Q: The target is ParB/Sulfiredoxin domain-containing protein, from Bacteria; the sequence may be one domain of it.
Target sequence: MGQETIPHQSRMDAARKLVVDSAFVPCPAEDGDEIYPNGIFHFNITKMLEHINQNPGQYLLEEIPLENLSLFSSSLNEDYVSIADITQPLILAEISPGRYVVIDGHHRLERASRMRVKAVPAYRLHVHQHIPFLTEKRAYLAYVEYWNSKLD
Starting binder sequence: GNEKDEEEKKEIVEILEEAKKILQGMLEELIKLLDAFEEAEKHSEDSSSSSGDDDVDEEIKEFIEVLRKLIFALIDLYEKIQELLSKFRVR

The predicted pose of the binder on its target:
């Protein structure tokens, strides 16, 4: 089965070039906010969840099979895994075209995996949906260049 | 695989996880360095410098480009390590 069966979607991905918004304002990081570092891309998870909760029609909650979730970290806190609420949706962010990374819910995912759950609830945030939650302008600028480099 | 092969896989996973942590720290420091150099470039250009300052500005611009390329390569390596780690995970 070749990937040639979806040429329209492949063309849409290639047309997804980002343009730097010179007016970009980094998402503020307040005391107590949860910040997730994916390399230099620091996402404010707290503000992201607040935005999702305040805009329920803009974010689709999906059930994603565990076999389709490839990110795993061995540095998880076992106490947090044991009490993780697996009914709380994960957040996946589109880091490069078509490639999603878990940026929230790693302990929930690990617990779900140990319980042999088949699927977990998650939000998929496309590139334009997660960019506003980057906390550093330099990271945003680097990210735009990185994203575009994966298109060409 | 035998028990020796499984121990080797565990060692490889541990090395890759440590490499991720090292890359995370390197990227954080390199982006700070990039920010400082780009701020210095901005201030020099705003001052409307003479042609002598133009030579220094060009050196700064070249260094910034090298930093950007290095940062992009390290980001890509970080992502590739994450993908490789997912292939060693037991589900």
């Amino acid at each position: 089965m070749g990937q040639e069966t979806i040429p329209h979607q492949s063309r849409m991905d290639a047309a997804r070039k980002l343009v730097v918004d010179s007016a970009f304002v980094p998402c503020p990081a307040e005391d107590g906010d949860e910040i997730y570092p994916n390399g230099i891309f620091h996402f404010n998870i707290t503000k992201m969840l607040e935005h999702i909760n305040q805009n329920p029609g803009q974010y689709l909650l999906e059930e994603i099979p565990l076999e389709n979730l490839s990110l795993f970290s061995s540095s998880l806190n076992e106490d947090y895994v044991s009490i993780a609420d697996i009914t709380q949706p994960l957040i996946l962010a589109e880091i490069s075209p078509g490639r999603y990374v878990v940026i929230d819910g790693h302990h929930r995912l690990e617990r779900a995996s140990r319980m042999r759950v088949k699927a977990v609830p998650a939000y998929r945030l496309h590139v334009h949906q997660h960019i506003p939650f980057l906390t550093e302008k330099r990271a945003y600028l680097a990210y735009v260049e990185y994203w575009n480099s994966k298109l060409d | 695989g035998n028990e020796k092969d499984e121990e080797e896989k565990k060692e490889i996973v541990e090395i890759l996880e440590e490499a991720k942590k090292i890359l995370q720290g390197m990227l954080e420091e390199l982006i700070k360095l990039l920010d400082a150099f780009e701020e210095a470039e901005k201030h020099s250009e705003d001052s409307s410098s003479s042609s002598g300052d133009d030579d220094v500005d060009e050196e700064i611009k070249e260094f910034i480009e090298v930093l950007r390329k290095l940062i992009f390569a390290l980001i890509d390596l970080y992502e590739k390590i994450q993908e490789l780690l997912s292939k060693f995970r037991v589900r």
No binding measurement supports what follows: the structures and the outcomes alike are computed predictions. The first variant carries R89K, in the loop after the binder's helix 2. How does it fare?

A: It ranks level with the starting design, which stays the incumbent. Neither version is placed reliably on the target, so there are no contacts to compare. Both side chains are positively charged, which may be why so little changes.

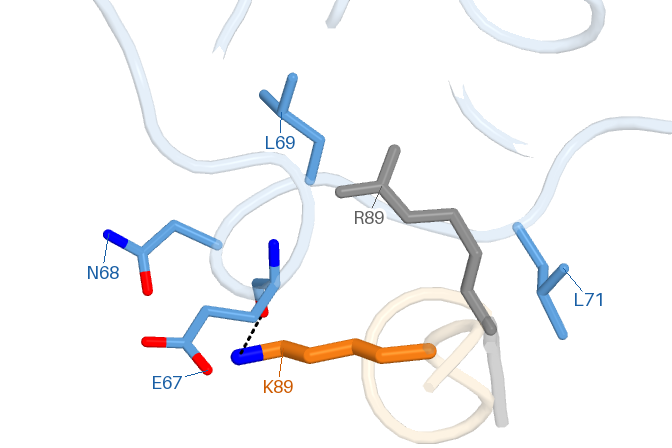
R89K with the old binder laid onto the new pose: old side chain gray, new one orange, target residues E67, N68, L69 and L71 blue. Here and below, any dashes link polar atoms that lie close in one sampled model; the text goes by what most predictions agree on, which may be fewer bonds.

Q: Next come two replacements in the starting design, Q24F in helix 1 and F72Y in helix 2. What happens?

A: This variant underperforms the incumbent in silico, so neither replacement is kept. The model still gives no dependable placement, and the pair can't be separated here. Q24F trades a polar side chain for a large greasy one, F72Y adds a hydroxyl to an aromatic ring, and either could matter.

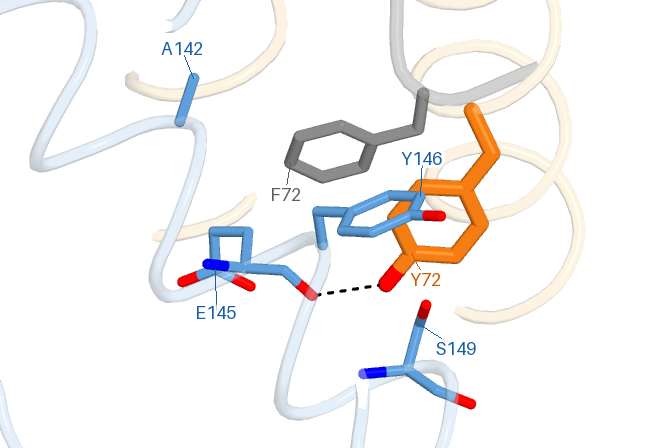
F72Y, with target residues A142, E145, Y146 and S149.

Q: And F72R with E79K, both in helix 2?

A: Predicted binding is weaker, and the starting design remains the incumbent. One replacement puts a charge where an aromatic ring was; the other turns a negative charge positive. With no trustworthy pose before or after, the contacts can't say which one hurts.

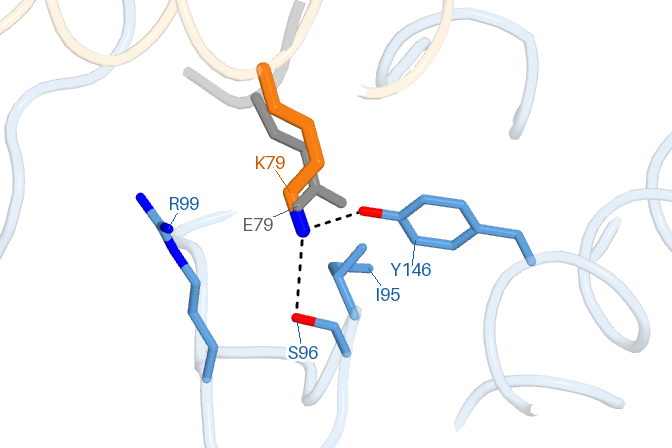
E79K, with target residues I95, S96, R99 and Y146.

Q: What does F72Y do alone?

A: It makes no real difference to the predicted ranking, and the incumbent stands. The pose remains unclear. Still, the result bears on the earlier pair: since F72Y by itself is neutral, Q24F is the likelier source of that loss.

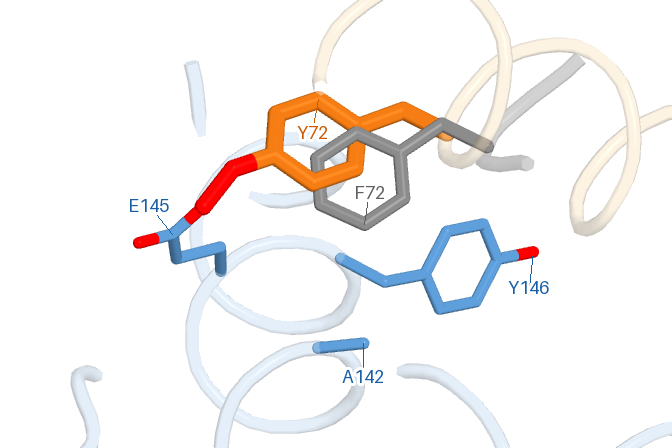
F72Y as a single replacement, with target residues A142, E145 and Y146.

Q: Now Q24R in helix 1 goes together with E83H in helix 2. Does that shift anything?

A: Not in the ranking, which is a tie, so the incumbent is unchanged. Contacts can now be read, but they are thin: R24 has no lasting partner on the target, and H83 only grazes the target's S70. Such sparse contact fits a flat result.

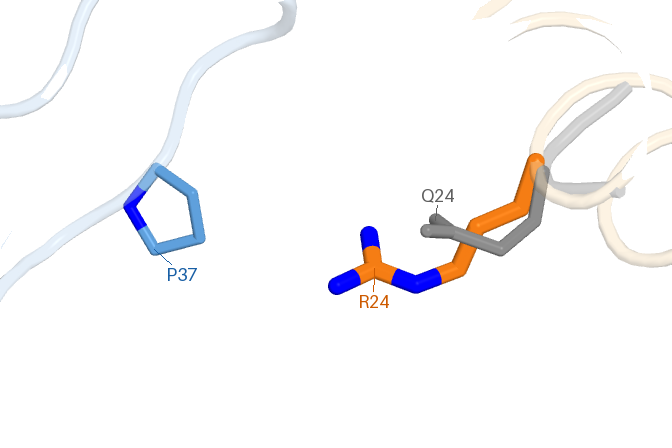
Q24R with the old binder laid onto the new pose, and target residue P37.

Q: The next variant pairs E38D at the end of helix 1 with E79Y in helix 2. What is predicted?

A: Stronger binding: it outperforms the starting design and becomes the new incumbent. Y79 hydrogen-bonds to the target's N38 and lies against N38, I95 and V101, whereas D38 finds no steady partner. An aromatic ring with a hydroxyl plausibly suits this mix of polar and greasy residues. The contacts point to Y79, but the two replacements aren't tested apart.

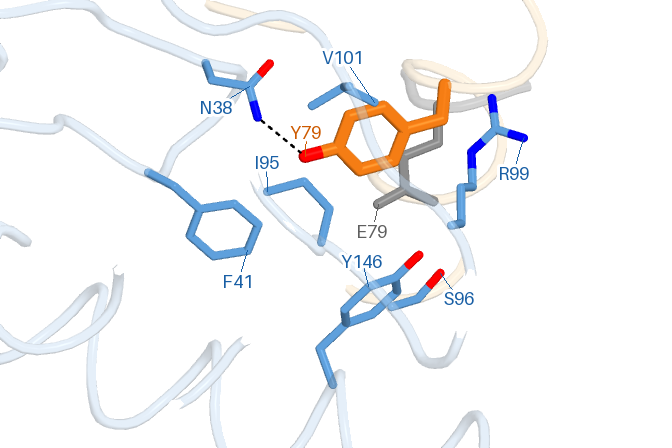
E79Y, with target residues N38, F41, I95, S96, R99, V101 and Y146.

Q: From that incumbent, I75Y and L85I are made together in helix 2. What follows?

A: Predicted binding is weaker, and the incumbent holds. Before the change, I75 rests against the target's Y146, while L85 has no steady contact; afterwards the whole placement becomes unreliable. The larger, more polar tyrosine may not fit at 75, though this pair alone can't prove it.

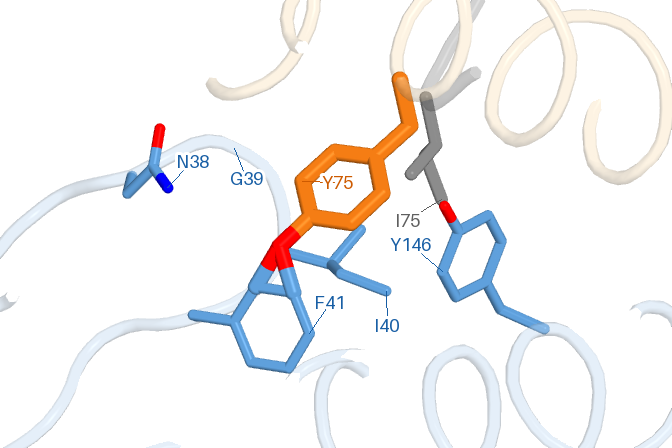
I75Y, with target residues N38, G39, I40, F41 and Y146.

Q: What about L27R, in helix 1?

A: This one is expected to hurt, so L27 stays. L27 sits against the target's I40. R27 instead reaches G39, touching it and hydrogen-bonding to its backbone, while Q24 loses its contact with G39 and I31 loses R138. A charged side chain is probably a poor substitute for a greasy one beside I40.

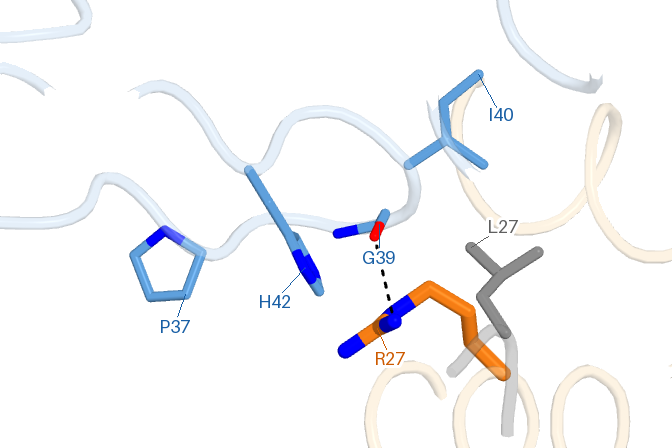
L27R, with target residues P37, G39, I40 and H42.

Q: And E17L in helix 1 together with Y79I in helix 2?

A: The variant falls behind the incumbent and is dropped. E17 has only light contact with the target's F72, S73 and S74, but Y79 holds N38, I95 and V101. With both replaced, the pose is no longer dependable. Isoleucine can't supply the tyrosine's hydrogen bond to N38, a likely but unisolated cause.

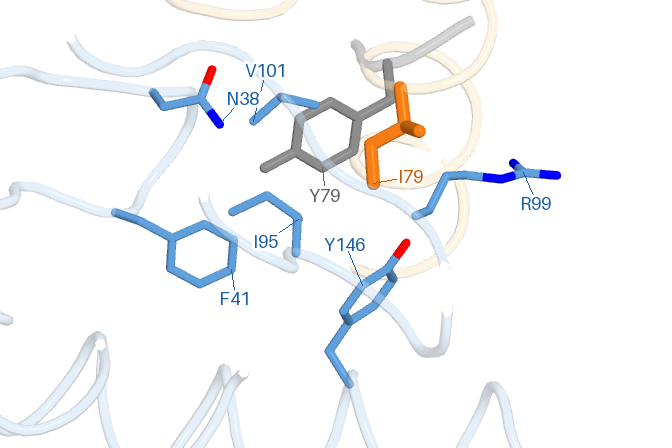
Y79I, with target residues N38, F41, I95, R99, V101 and Y146.

Q: Take I75Y without L85I. Is the outcome different?

A: No, it still underperforms in silico, and I75 is retained. The contact with Y146 is again replaced by an uncertain placement. I75Y is therefore enough to cause a loss without L85I, perhaps because tyrosine is too bulky or too polar here.

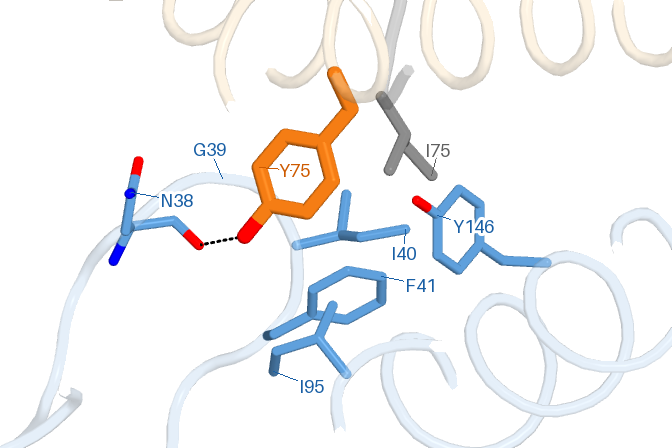
I75Y as a single replacement, with target residues N38, G39, I40, F41, I95 and Y146.

Q: F72Y returns, now in the incumbent that carries D38 and Y79. What is the result?

A: Another tie, leaving F72 in place. This time the contacts are visible: both rings lie against the target's E145, Y146 and S149. The added hydroxyl gains no listed hydrogen bond, which fits the lack of change.

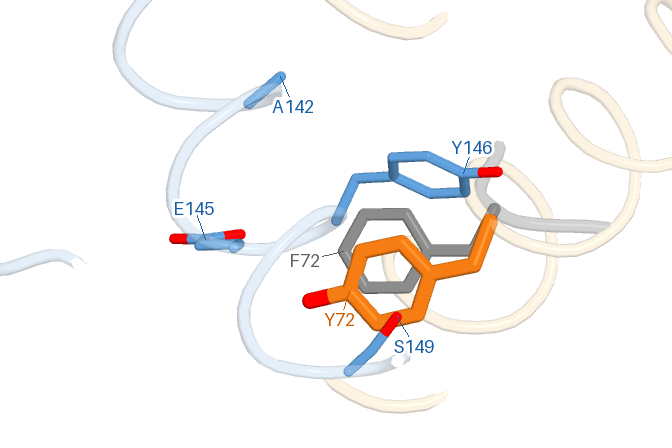
F72Y in the incumbent with D38 and Y79, with target residues A142, E145, Y146 and S149.

Q: And F72I at the same position?

A: Here predicted binding is stronger, and I72 enters the new incumbent. It keeps the same three neighbors, E145, Y146 and S149, while Y79 gains contact with Y146. A smaller greasy side chain may let the helix settle better, but the contacts only partly explain the gain.

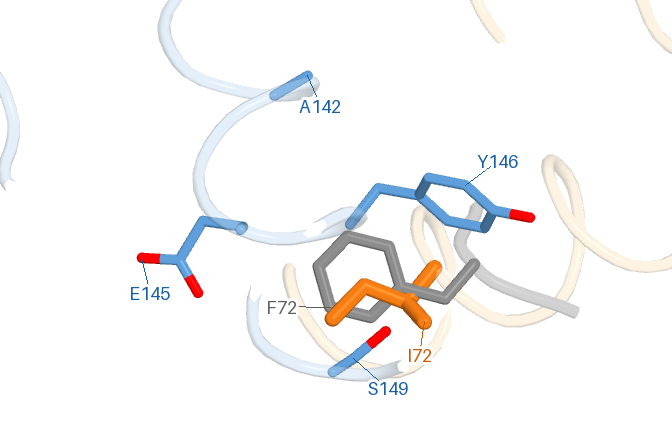
F72I, with target residues A142, E145, Y146 and S149.

Q: Next, K32R in helix 1 joins Q82K in helix 2. How does that do?

A: Worse than the incumbent, so both are rejected. R32 places its positive charge near the target's R138, an unfavorable pairing. K82 does gain a hydrogen bond to N38, but I72 loses Y146 and E83 loses its salt bridge with R99. Which replacement does the damage remains open.

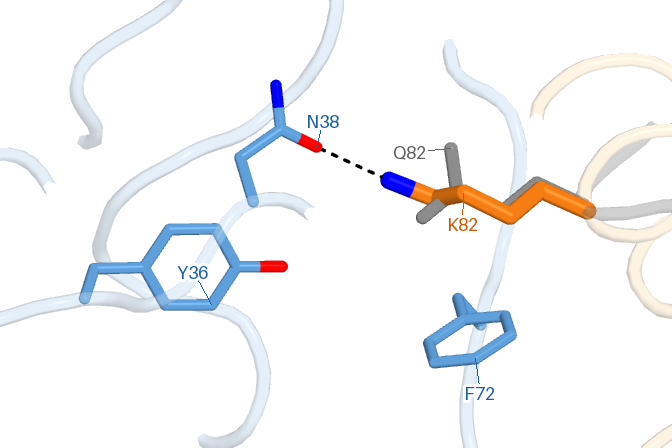
Q82K, with target residues Y36, N38 and F72.

Q: What if I31R in helix 1 is combined with R68N in helix 2?

A: The combination is expected to hurt, and the incumbent survives. I31 touches the target's I40 and R138; R31 keeps only I40. N68 has slight contact with E145, where R68 had a salt bridge. Losing that charge pairing, and setting arginine near R138, could each contribute.

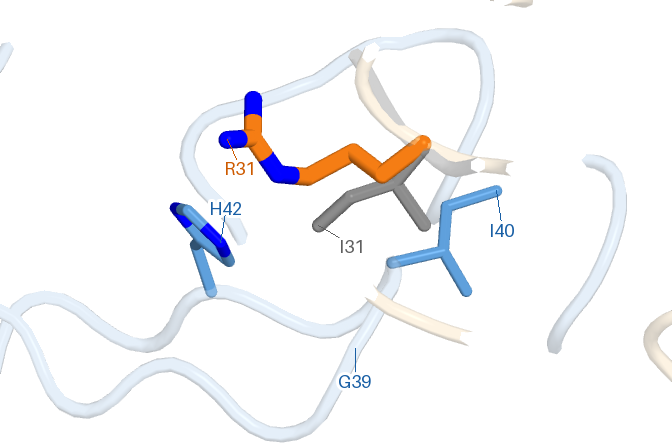
I31R with the old binder laid onto the new pose, and target residues G39, I40 and H42.

Q: I31S with R89K, then?

A: That variant also trails the incumbent. S31 has only faint contact with I40 and R138, as expected of a small polar side chain. K89 lightly meets L71, whereas R89 also held F72 and S73 and formed a salt bridge with the target's E110. Both positions lose contact, so the blame can't be divided.

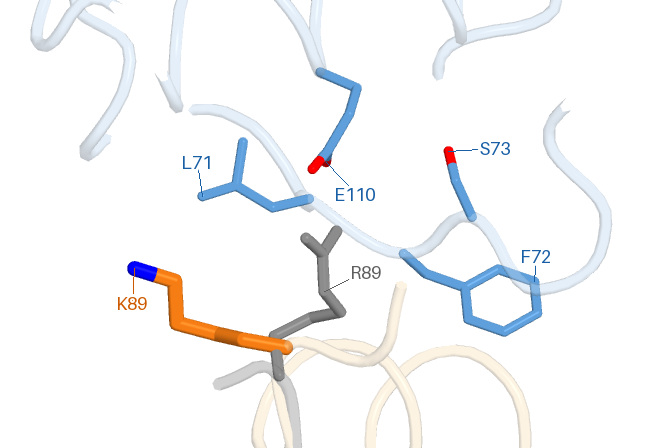
R89K in the variant with I31S, with target residues L71, F72, S73 and E110.

Q: Q24N in helix 1 now comes with R68Y in helix 2. What is predicted?

A: A gain: the variant outperforms the incumbent and replaces it. N24 stays against the target's G39 but gives up Q24's hydrogen bond to that residue's backbone. Y68 keeps contact with E145 but not the salt bridge. On paper these are losses, so the contacts don't explain the improvement, nor which replacement brings it.

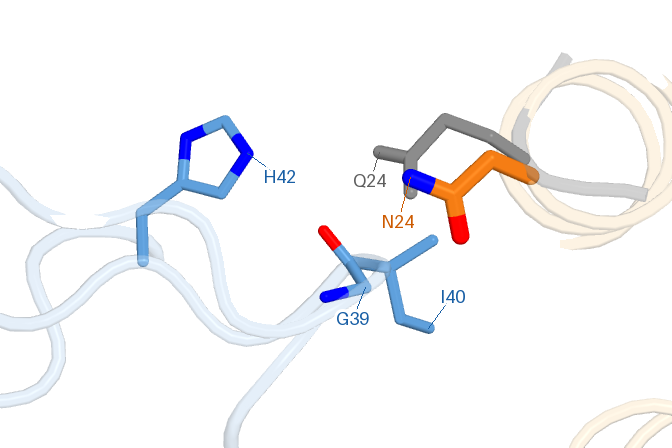
Q24N, with target residues G39, I40 and H42.

Q: From there, I31L in helix 1 and I75L in helix 2 are made together. Do they help?

A: They do, by prediction, and the pair forms the new incumbent. L31 keeps I40 and R138 and adds A139; L75 keeps F41 and Y146 and adds I40. Leucine stays greasy while reaching a little more of the target, a plausible reason, though the two aren't separated.

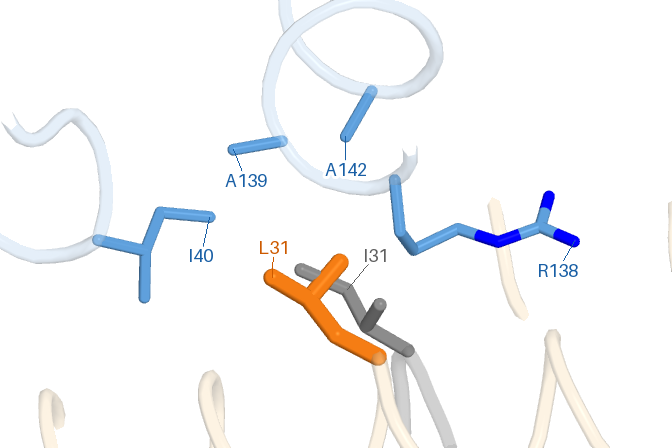
I31L, with target residues I40, R138, A139 and A142.

Q: And V13L with L31K, both in helix 1?

A: Predicted binding is weaker, so V13 and L31 remain. Residue 13 has no steady contact either way. K31 gains a salt bridge with the target's E136 but loses A139, and L75 loses I40. The new charge pair apparently doesn't repay the lost greasy contact.

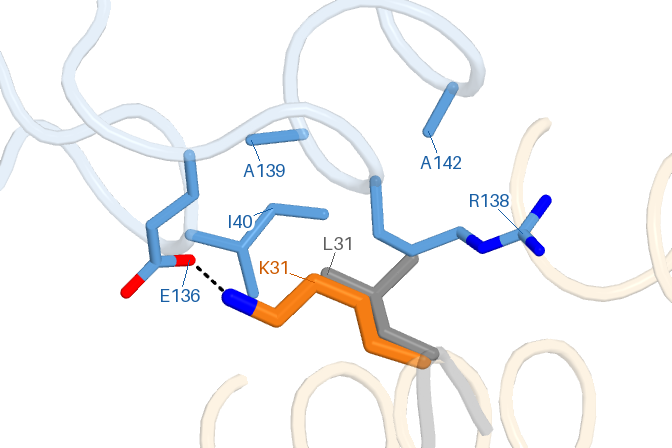
L31K, with target residues I40, E136, R138, A139 and A142.

Q: Which design ends up best?

A: The incumbent with N24, L31, D38, Y68, I72, L75 and Y79, which ranks far above the starting design and has a confidently predicted interface.
Final binder sequence: GNEKDEEEKKEIVEILEEAKKILNGMLEELLKLLDAFDEAEKHSEDSSSSSGDDDVDEEIKEFIEVLYKLIIALLDLYYKIQELLSKFRVR

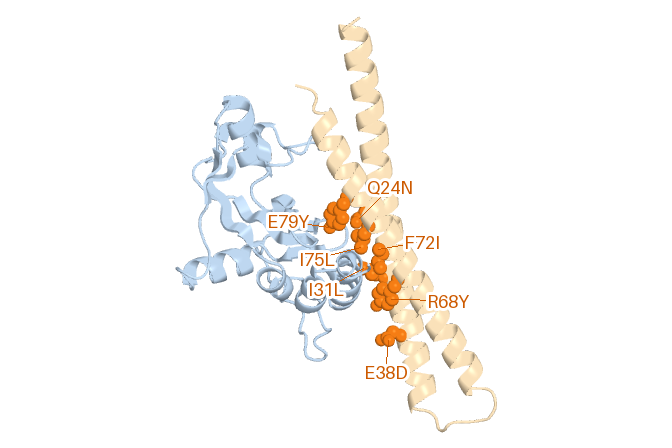
The whole final complex, target pale blue and binder pale orange, with side chains that differ from the start as orange spheres.

Q: So what does this target want from a binder?

A: The predictions favor two helices with a greasy core. Around the target's I40, F41 and Y146, that means leucine at 27, 31 and 75 and isoleucine at 72. Arginine at 27 and tyrosine at 75 each hurt alone; arginine, serine and lysine at 31 all appear in weaker variants, but always with a second replacement.

Tyrosine looks best at 79, where it meets N38, I95 and Y146, although its partners were never separated from it. Tyrosine at 68 and asparagine at 24 arrive together, so their shares are unknown; phenylalanine at 24 looks risky.

Around the core, charge should complement the target: D35 and D38 pair with R138, D76 with K150, and R89 with E110. Extra positive charge near R138 is best avoided, and a new salt bridge shouldn't be bought with core contact.